Nanobody design against a Parcubacteria phosphoribosyltransferase domain protein

The nanobody covers a surface made mostly of loops on its target, a phosphoribosyltransferase domain-containing protein from the Parcubacteria group. The patch combines hydrophobic side chains, exposed backbone and several positive charges. Every structure here, like every gain, loss or tie, is a computational estimate rather than a measurement.

Target sequence: MTVKKQKYTWWQFDRDTRVIAHRIRKLGKKFDGVWGPPRGGLPLAVCLSHALHLPLRSKPTSKTLIVDDIADSGKTLKRFARSRIIATLFYHPQSIVVPNIWLRKKGTKWILFPWEKTA

Starting nanobody: QVQLVESGGGLVRTGGSLRLSCAASGSTSDAVLHKWYRQAPGLQREWIATIFNDGSAYYASSVEGRFTGSRENEETVYLYLNNLEPEDTAVYYCEVRGPGTVGGYWGQGTQVTVSS

Here is the predicted structure of the unmutated complex.
Amino acid sequence: MTVKKQKYTWWQFDRDTRVIAHRIRKLGKKFDGVWGPPRGGLPLAVCLSHALHLPLRSKPTSKTLIVDDIADSGKTLKRFARSRIIATLFYHPQSIVVPNIWLRKKGTKWILFPWEKTA
Amino acid sequence: QVQLVESGGGLVRTGGSLRLSCAASGSTSDAVLHKWYRQAPGLQREWIATIFNDGSAYYASSVEGRFTGSRENEETVYLYLNNLEPEDTAVYYCEVRGPGTVGGYWGQGTQVTVSS
């Protein structure tokens, strides 16, 4: 009955943001800013905007770094595939989009992000 | 550029086993994972497995425990189908995926038919 959950902590998020920022710098690409789909993409977008010294954009352009918490179904990120760099914290193995960068594979558990309220 | 050929399908009795293979021709140097799907007559294509380049594999709940994916090398992966049942009858497809890509490009597939 109870859905099994895995907690993703603020400490993990802080560390993962630094790892993503490092990997983005290593690409050597210029970006005009960072954008993430609301709501789940916003925490990473804000933090990468600071870490990379890039504007946080309200609308993405062809030169915008696209970020999200998880590539789950992949439908939200589909329109950016092949044309933008996409970075996520998690990748769900069934997602139709494979990000350019992801740090963690999603298993069967529901991921409880630190900015979300528990039920 | 990359062509994928699925093979190893066939007719098998309930409880039987098959090994499917997915072989790439052409360059796969940017590939990070392979995926397996299946499509039964009249149904939507169903994701069943993802095999990452590091050897880890993830499965849909409908096949977990019965199907096992493995990587032979960068060009070839296998899907071992065990304890087959009639509802496993489908055309099985694989795809190879690189970073920043979207799926939906499949080969001809390989038919698996499970008889009672």
């Amino acid at each position: 009955m109870t859905v099994k959950k895995q907690k993703y902590t603020w400490w993990q998020f802080d560390r993962d943001t630094r790892v993503i920022a490092h990997r983005i710098r290593k690409l050597g690409k210029k970006f005009d800013g960072v954008w993430g789909p609301p709501r789940g993409g916003l925490p990473l977008a804000v933090c990468l905007s600071h870490a990379l010294h890039l504007p946080l954009r309200s609308k993405p352009t062809s030169k915008t770094l696209i970020v999200d918490d998880i590539a789950d179904s992949g439908k939200t990120l589909k329109r950016f595939a092949r044309s933008r760099i996409i970075a996520t914290l998690f990748y769900h193995p069934q997602s139709i989009v494979v990000p350019n960068i992801w740090l963690r594979k999603k298993g069967t558990k529901w991921i409880l992000f630190p900015w979300e309220k528990t039920a | 550029q990359v062509q994928l050929v699925e093979s190893g399908g066939g007719l098998v009795r309930t409880g039987g086993s098959l090994r499917l293979s997915c072989a790439a021709s052409g360059s796969t140097s940017d590939a990070v994972l392979h995926k397996w799907y299946r499509q039964a007559p009249g149904l939507q294509r169903e994701w069943i497995a993802t095999i990452f380049n590091d050897g880890s594999a993830y499965y849909a709940s409908s096949v977990e425990g019965r199907f096992t994916g493995s990587r032979e090398n960068e060009e070839t992966v296998y899907l071992y189908l065990n304890n087959l049942e009639p509802e496993d009858t489908a055309v099985y497809y694989c795809e190879v995926r690189g970073p920043g890509t979207v799926g939906g490009y499949w080969g001809q597939g390989t038919q698996v038919t499970v008889s009672s």

Residues are numbered sequentially along each chain, with no antibody numbering scheme. At the start, the binder's CDR1 and CDR2 gather around target Y91, P93, W102 and K105, while CDR3 runs alongside target I96 to N100. Each mutant is made from the best design so far and compared with it, and every swap is in the binder.

1. What does G100Y do to predicted affinity for the target? It reduces it sharply. Binder G100, in CDR3, makes backbone-to-backbone hydrogen bonds with target R82 and V98. With tyrosine there, no reliable complex emerges. Glycine permits close approaches and unusual backbone angles, and a large ring probably interferes with one or both.

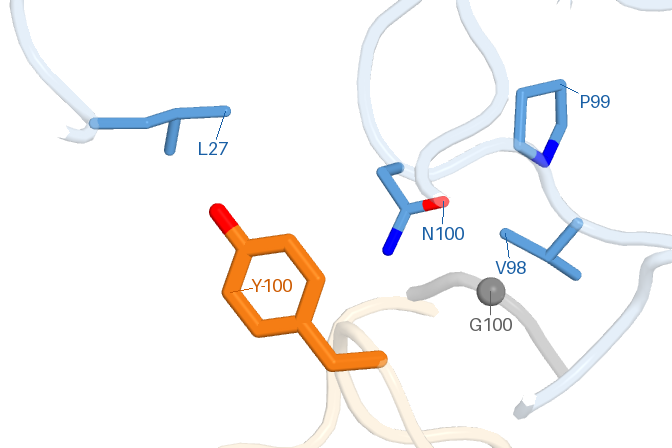
G100Y is laid onto the earlier pose near target L27, V98, P99 and N100, with the old side chain gray, the new one orange and target residues blue, as in all close-ups. Here and below, any dashes link polar atoms that lie close in one sampled model; the text counts only contacts that most of the models share.

2. Can the T101M mutant out-bind the best design so far? No, it is predicted to fall far short. Binder T101, in CDR3, pairs its backbone with that of target V98. Methionine bonds with target N100 instead, and the binder shifts. Some new contacts form, but binder R97 loses its hydrogen bond to target I96, and binder G100 its bond to target R82. The longer side chain seems to disturb the loop's alignment.

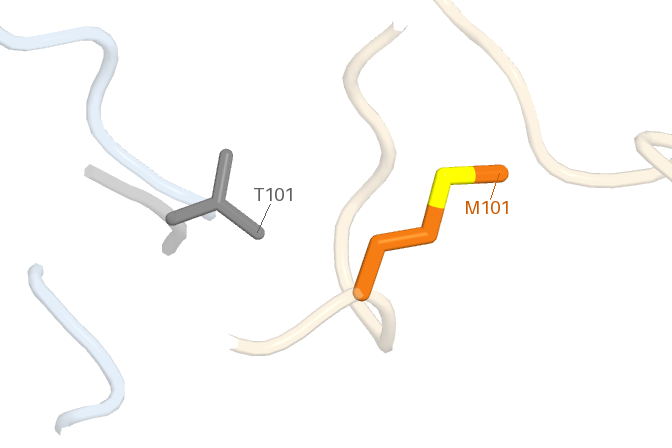
T101M is shown with the old binder laid onto the new pose and no target residue close enough to draw.

3. Is there any binding benefit from G100E? None, it is a severe predicted liability. The glycine's backbone bonds to target R82 and V98 again give way to an uncertain pose. Since an acid fares as badly as an aromatic ring, the likely problem is having a side chain here at all.

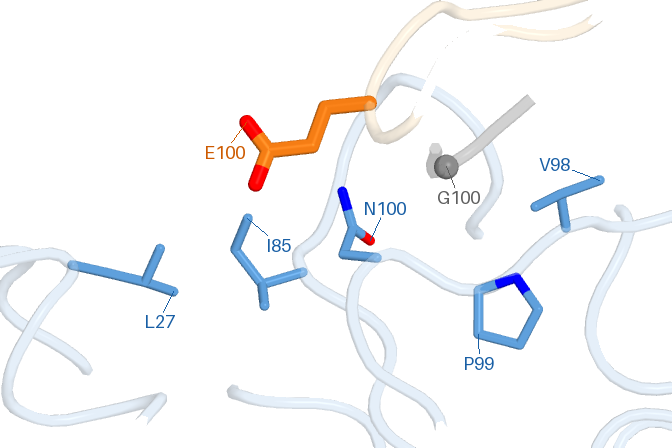
G100E is laid onto the earlier pose near target L27, I85, V98, P99 and N100.

4. How does S56D affect computed affinity? It raises it. Binder S56, in CDR2, hydrogen-bonds to target K105. Aspartate rests against that lysine and forms a salt bridge, joining the one from binder D54. Pairing the positive charge with another acid plausibly explains the gain, and S56D is carried forward.

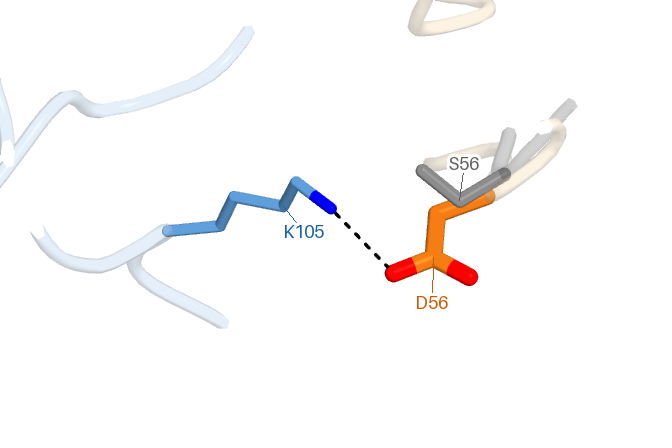
S56D is shown beside target K105.

5. Can P99R improve on the best design so far? Yes, it is predicted to bind better. Binder P99, in CDR3, lies against target N100. Arginine keeps that contact and adds a hydrogen bond to the same residue's backbone. Proline has no hydrogen-bond donor, so gaining donors probably helps. The best design so far is now S56D/P99R.

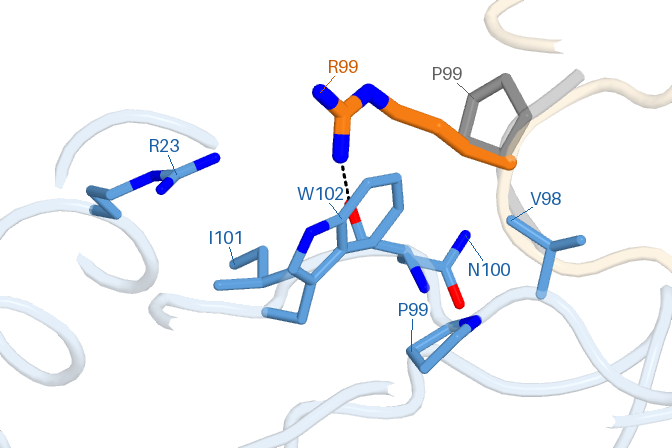
P99R is shown among target R23, V98, P99, N100, I101 and W102.

6. Does D56S/G98F bring any binding benefit? No predicted benefit, and no harm. Restoring serine trades the salt bridge to target K105 for a hydrogen bond. In CDR3, F98 only grazes target V98, as glycine does. Binder L33 loses contact with target V98, and binder G103 loses a backbone bond to target R82. Phenylalanine may offset the missing acid, though the contacts do not show how. Neither swap is kept.

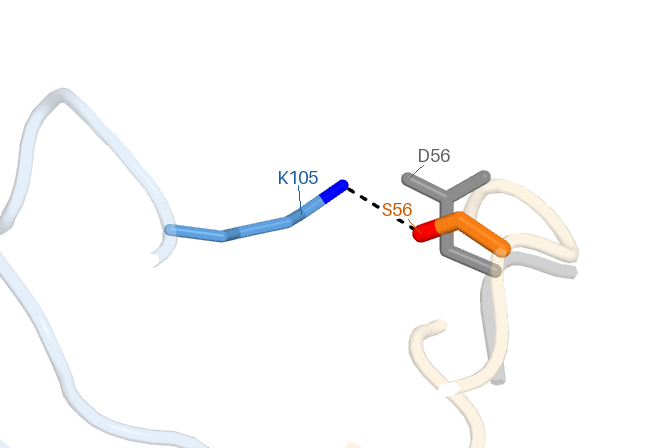
The D56S swap is shown beside target K105.

7. What happens to modelled affinity with A57T? It stays about the same. Neither alanine nor threonine at this CDR2 position makes lasting contact with the target. Binder D56 settles against target K105, but with no evident payoff, and alanine stays.

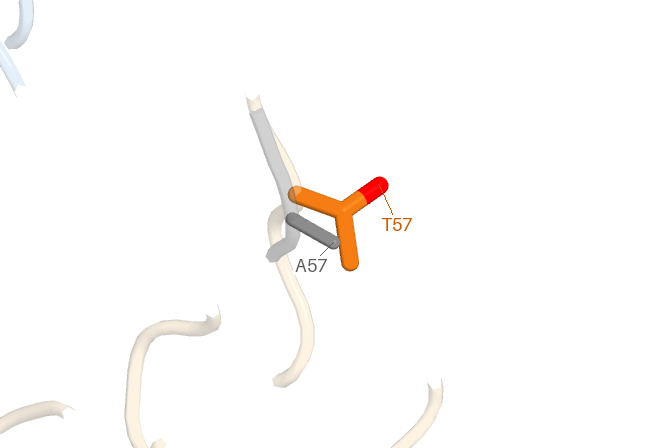
A57T is shown with no target residue close enough to draw.

8. Can the Y58F mutant beat the best design so far? No, the prediction is a tie. Either ring at this CDR2 position lies against target P93, K105 and G107. The ring apparently supplies the useful contact, and the hydroxyl adds little. Tyrosine is retained.

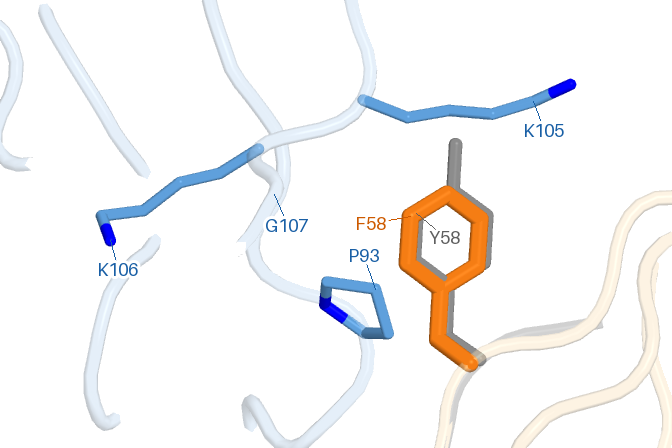
Y58F is shown with target P93, K105, K106 and G107.

9. Is anything gained in binding from G98S? Nothing is gained or lost in the prediction. Serine, like glycine, merely brushes target V98, and its hydroxyl finds no partner on the target. This CDR3 position accepts a small side chain, but the swap is not adopted.

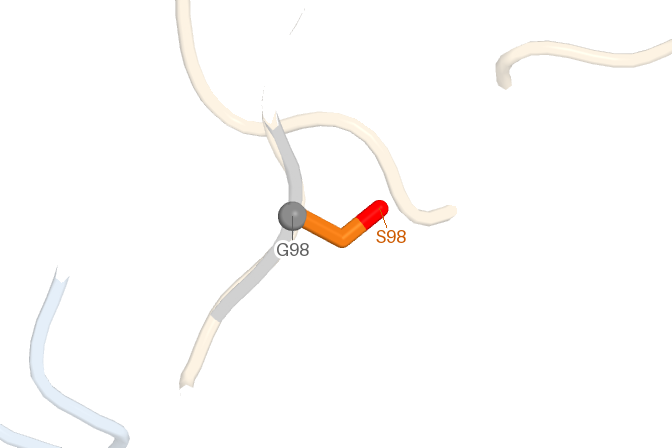
G98S is shown with no target residue near enough to appear.

10. What does L33A/D56S do to expected affinity? It lowers it greatly. Binder L33, in CDR1, nestles against target Y91 and V98, which alanine cannot reach. Serine again replaces the salt bridge to target K105 with a hydrogen bond. Backbone bonds from binder G100 to target P99 and from binder G103 to target R82 also disappear. D56S is tolerated in mutant 6, which casts suspicion on the lost hydrophobic contact, although L33A is not tested alone.

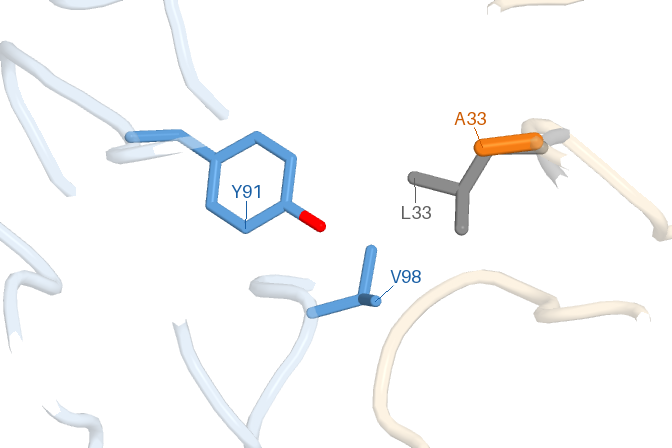
The L33A swap is shown with target Y91 and V98.

11. Can D56V/V102I bind more tightly than the best design so far? No, it is predicted to fall short. Valine at 56 has no charge and hardly meets target K105. In CDR3, I102 covers the same target residues as valine (K78, A81, I96 and V97) but loses a backbone hydrogen bond to target R82. Either loss could account for the decline.

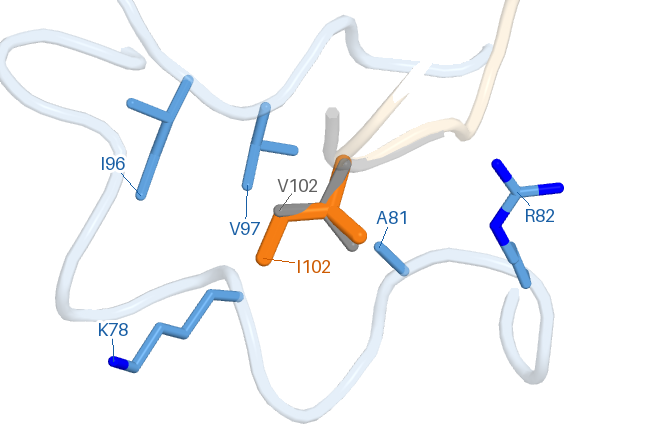
The V102I swap is shown among target K78, A81, R82, I96 and V97.

12. Does binding benefit from F52L/G100N? No, the pair is a major predicted liability. Binder F52, in CDR2, contacts target Y91, P93, W102 and K105, while binder G100 bonds to the backbone of target R82, V98 and P99. The mutant has no dependable pose. Given mutants 1 and 3, losing glycine could be enough, so the cost of leucine remains unknown.

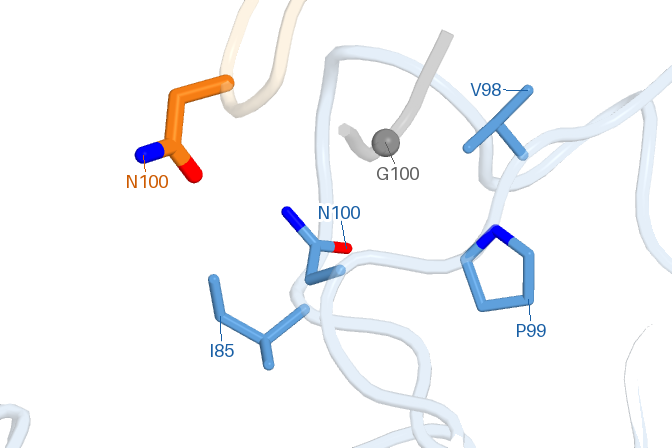
The G100N swap is laid onto the earlier pose near target I85, V98, P99 and N100.

13. How does predicted affinity respond to G98Y? It drops. Tyrosine makes no more than glycine's glancing contact with target V98. Meanwhile, binder L33 loses target V98, binder V102 loses target V97, and binder G100 loses its bond to target P99. The ring may unsettle neighbouring residues in this design without adding a contact of its own.

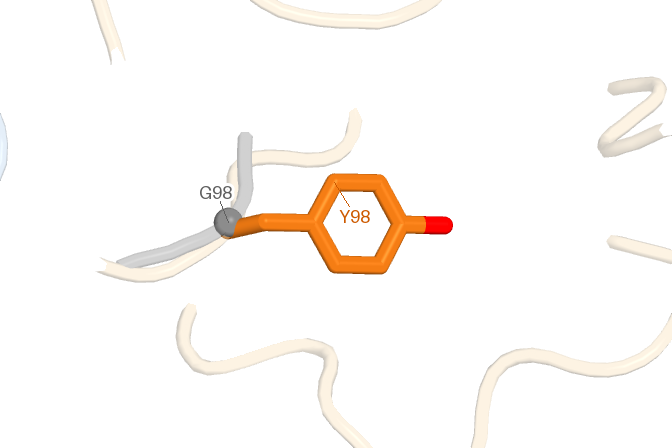
G98Y is shown with no target residue close enough to draw.

14. Can G98F/V102A outdo the best design so far? Yes, it is predicted to. F98 still only skims target V98. A102 draws back from target K78, A81, I96 and V97, and lacks valine's backbone bond to target R82. These contacts do not explain the gain, nor why this mutant succeeds where the similar G98Y fails. A smaller residue at 102 might let the loop settle differently, but neither swap is tested alone. Both are carried forward, giving S56D/G98F/P99R/V102A.

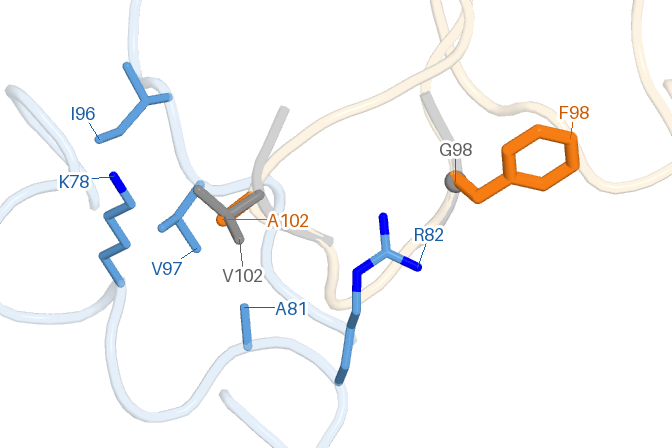
V102A and G98F are shown with target K78, A81, R82, I96 and V97.

15. Is there a binding advantage in K35L/F52P? None, the predicted penalty is large. Binder K35, in CDR1, hydrogen-bonds to the backbone of target P93 and S95, which leucine's side chain cannot do. Proline at 52 gives up the ring's contacts with target Y91, P93 and W102, and scarcely reaches target K105. Binder W47 and T50 also lose interactions with target P93, and binder D54 loses its salt bridge. New bonds from CDR3 to target S95 and I96 do not compensate. The blame cannot be divided between the swaps.

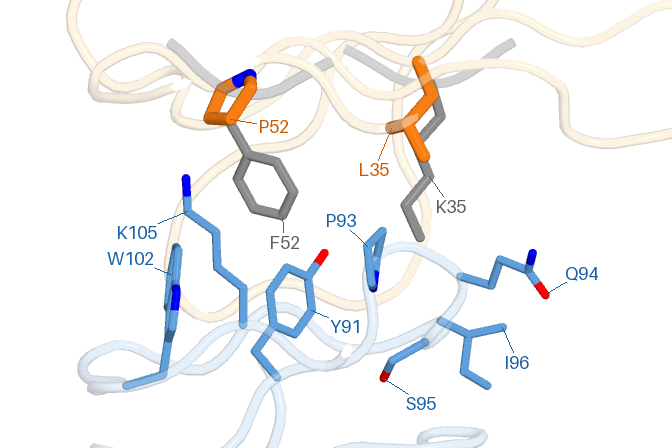
F52P and K35L are shown with target Y91, P93, Q94, S95, I96, W102 and K105.

16. What does T101Y do to computed affinity? It cuts it steeply. Tyrosine keeps threonine's contact with target R82 and its backbone pairing with target V98. Binder G100 loses its bond to target P99, which seems too little to explain so large a fall. Together with T101M, this suggests that the position needs a compact side chain.

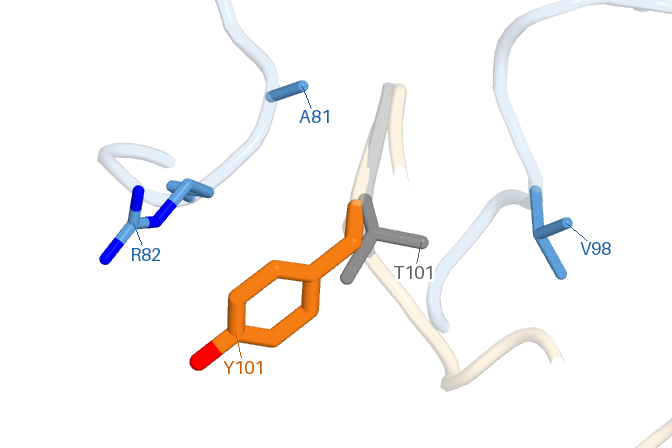
T101Y is shown with target A81, R82 and V98.

17. Can the T28I mutant surpass the best design so far? No, its predicted binding is weaker. Neither residue at this CDR1 position has a lasting target contact. Elsewhere, binder W47 loses target P93 and binder Y58 loses target G107, while binder D56 gains packing on target K105 and binder G103 bonds to target I96. Any effect is presumably indirect, and the contacts leave its cause unclear.

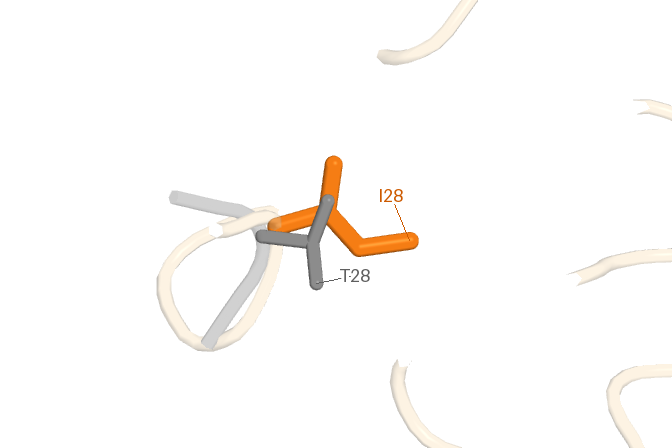
T28I is shown with no target residue near enough to appear.

18. Does R97L offer any binding benefit? No, it is predicted to be very costly. Binder R97, in CDR3, lies against target V98 and hydrogen-bonds to the backbone of target I96. Leucine keeps the packing but loses the bond, and binder W47 loses contact with target P93. Hydrophobic contact alone appears insufficient here.

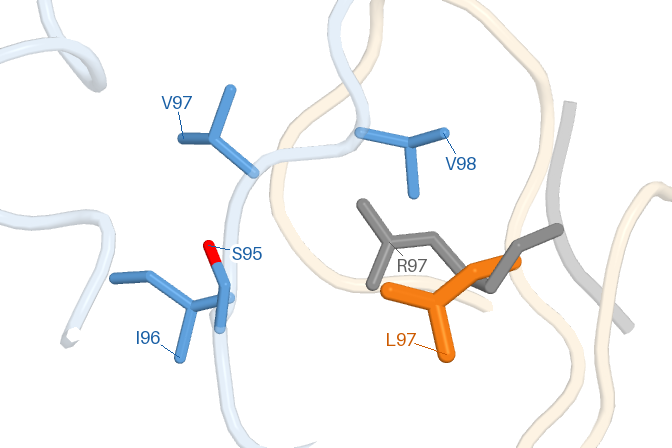
R97L is shown with target S95, I96, V97 and V98.

The best design overall is mutant 14, S56D/G98F/P99R/V102A. It is predicted to bind far better than the starting nanobody, and its interface is modelled with confidence.

Final nanobody: QVQLVESGGGLVRTGGSLRLSCAASGSTSDAVLHKWYRQAPGLQREWIATIFNDGDAYYASSVEGRFTGSRENEETVYLYLNNLEPEDTAVYYCEVRFRGTAGGYWGQGTQVTVSS

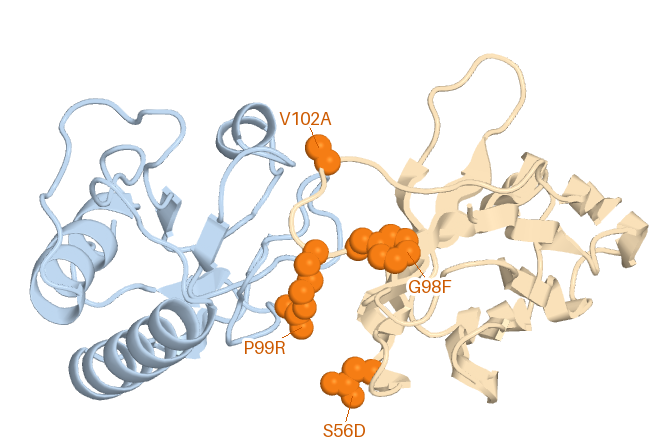
The whole final complex is shown with the target pale blue, the binder pale orange and side chains that differ from the start as orange spheres.

For this target, the predictions favor a CDR3 that pairs closely with exposed backbone. That means glycine at binder position 100, compact threonine at 101, and arginines at 97 and 99 to hydrogen-bond with target I96 and N100. Binder R99 is favored over proline despite lying near the like charge of target R23. Binder F98 and A102 are supported as a pair, for reasons that remain unclear.

Outside CDR3, the predictions favor acids at binder positions 54 and 56 facing target K105, and an aromatic ring at 58, with or without a hydroxyl. Binder L33 and F52 cover the hydrophobic patch around target Y91, and binder K35 reaches the backbone of target P93 and S95. All three look worth keeping, though they are changed only in double mutants. Binder V32, W47 and T50 add contacts around target W102 and P93 but are untested.

The predictions argue against a side chain at binder position 100, bulk at 101 and loss of the hydrogen-bond donor at 97. They also disfavor G98Y and T28I, both of which add hydrophobic bulk without making a firm contact with the target.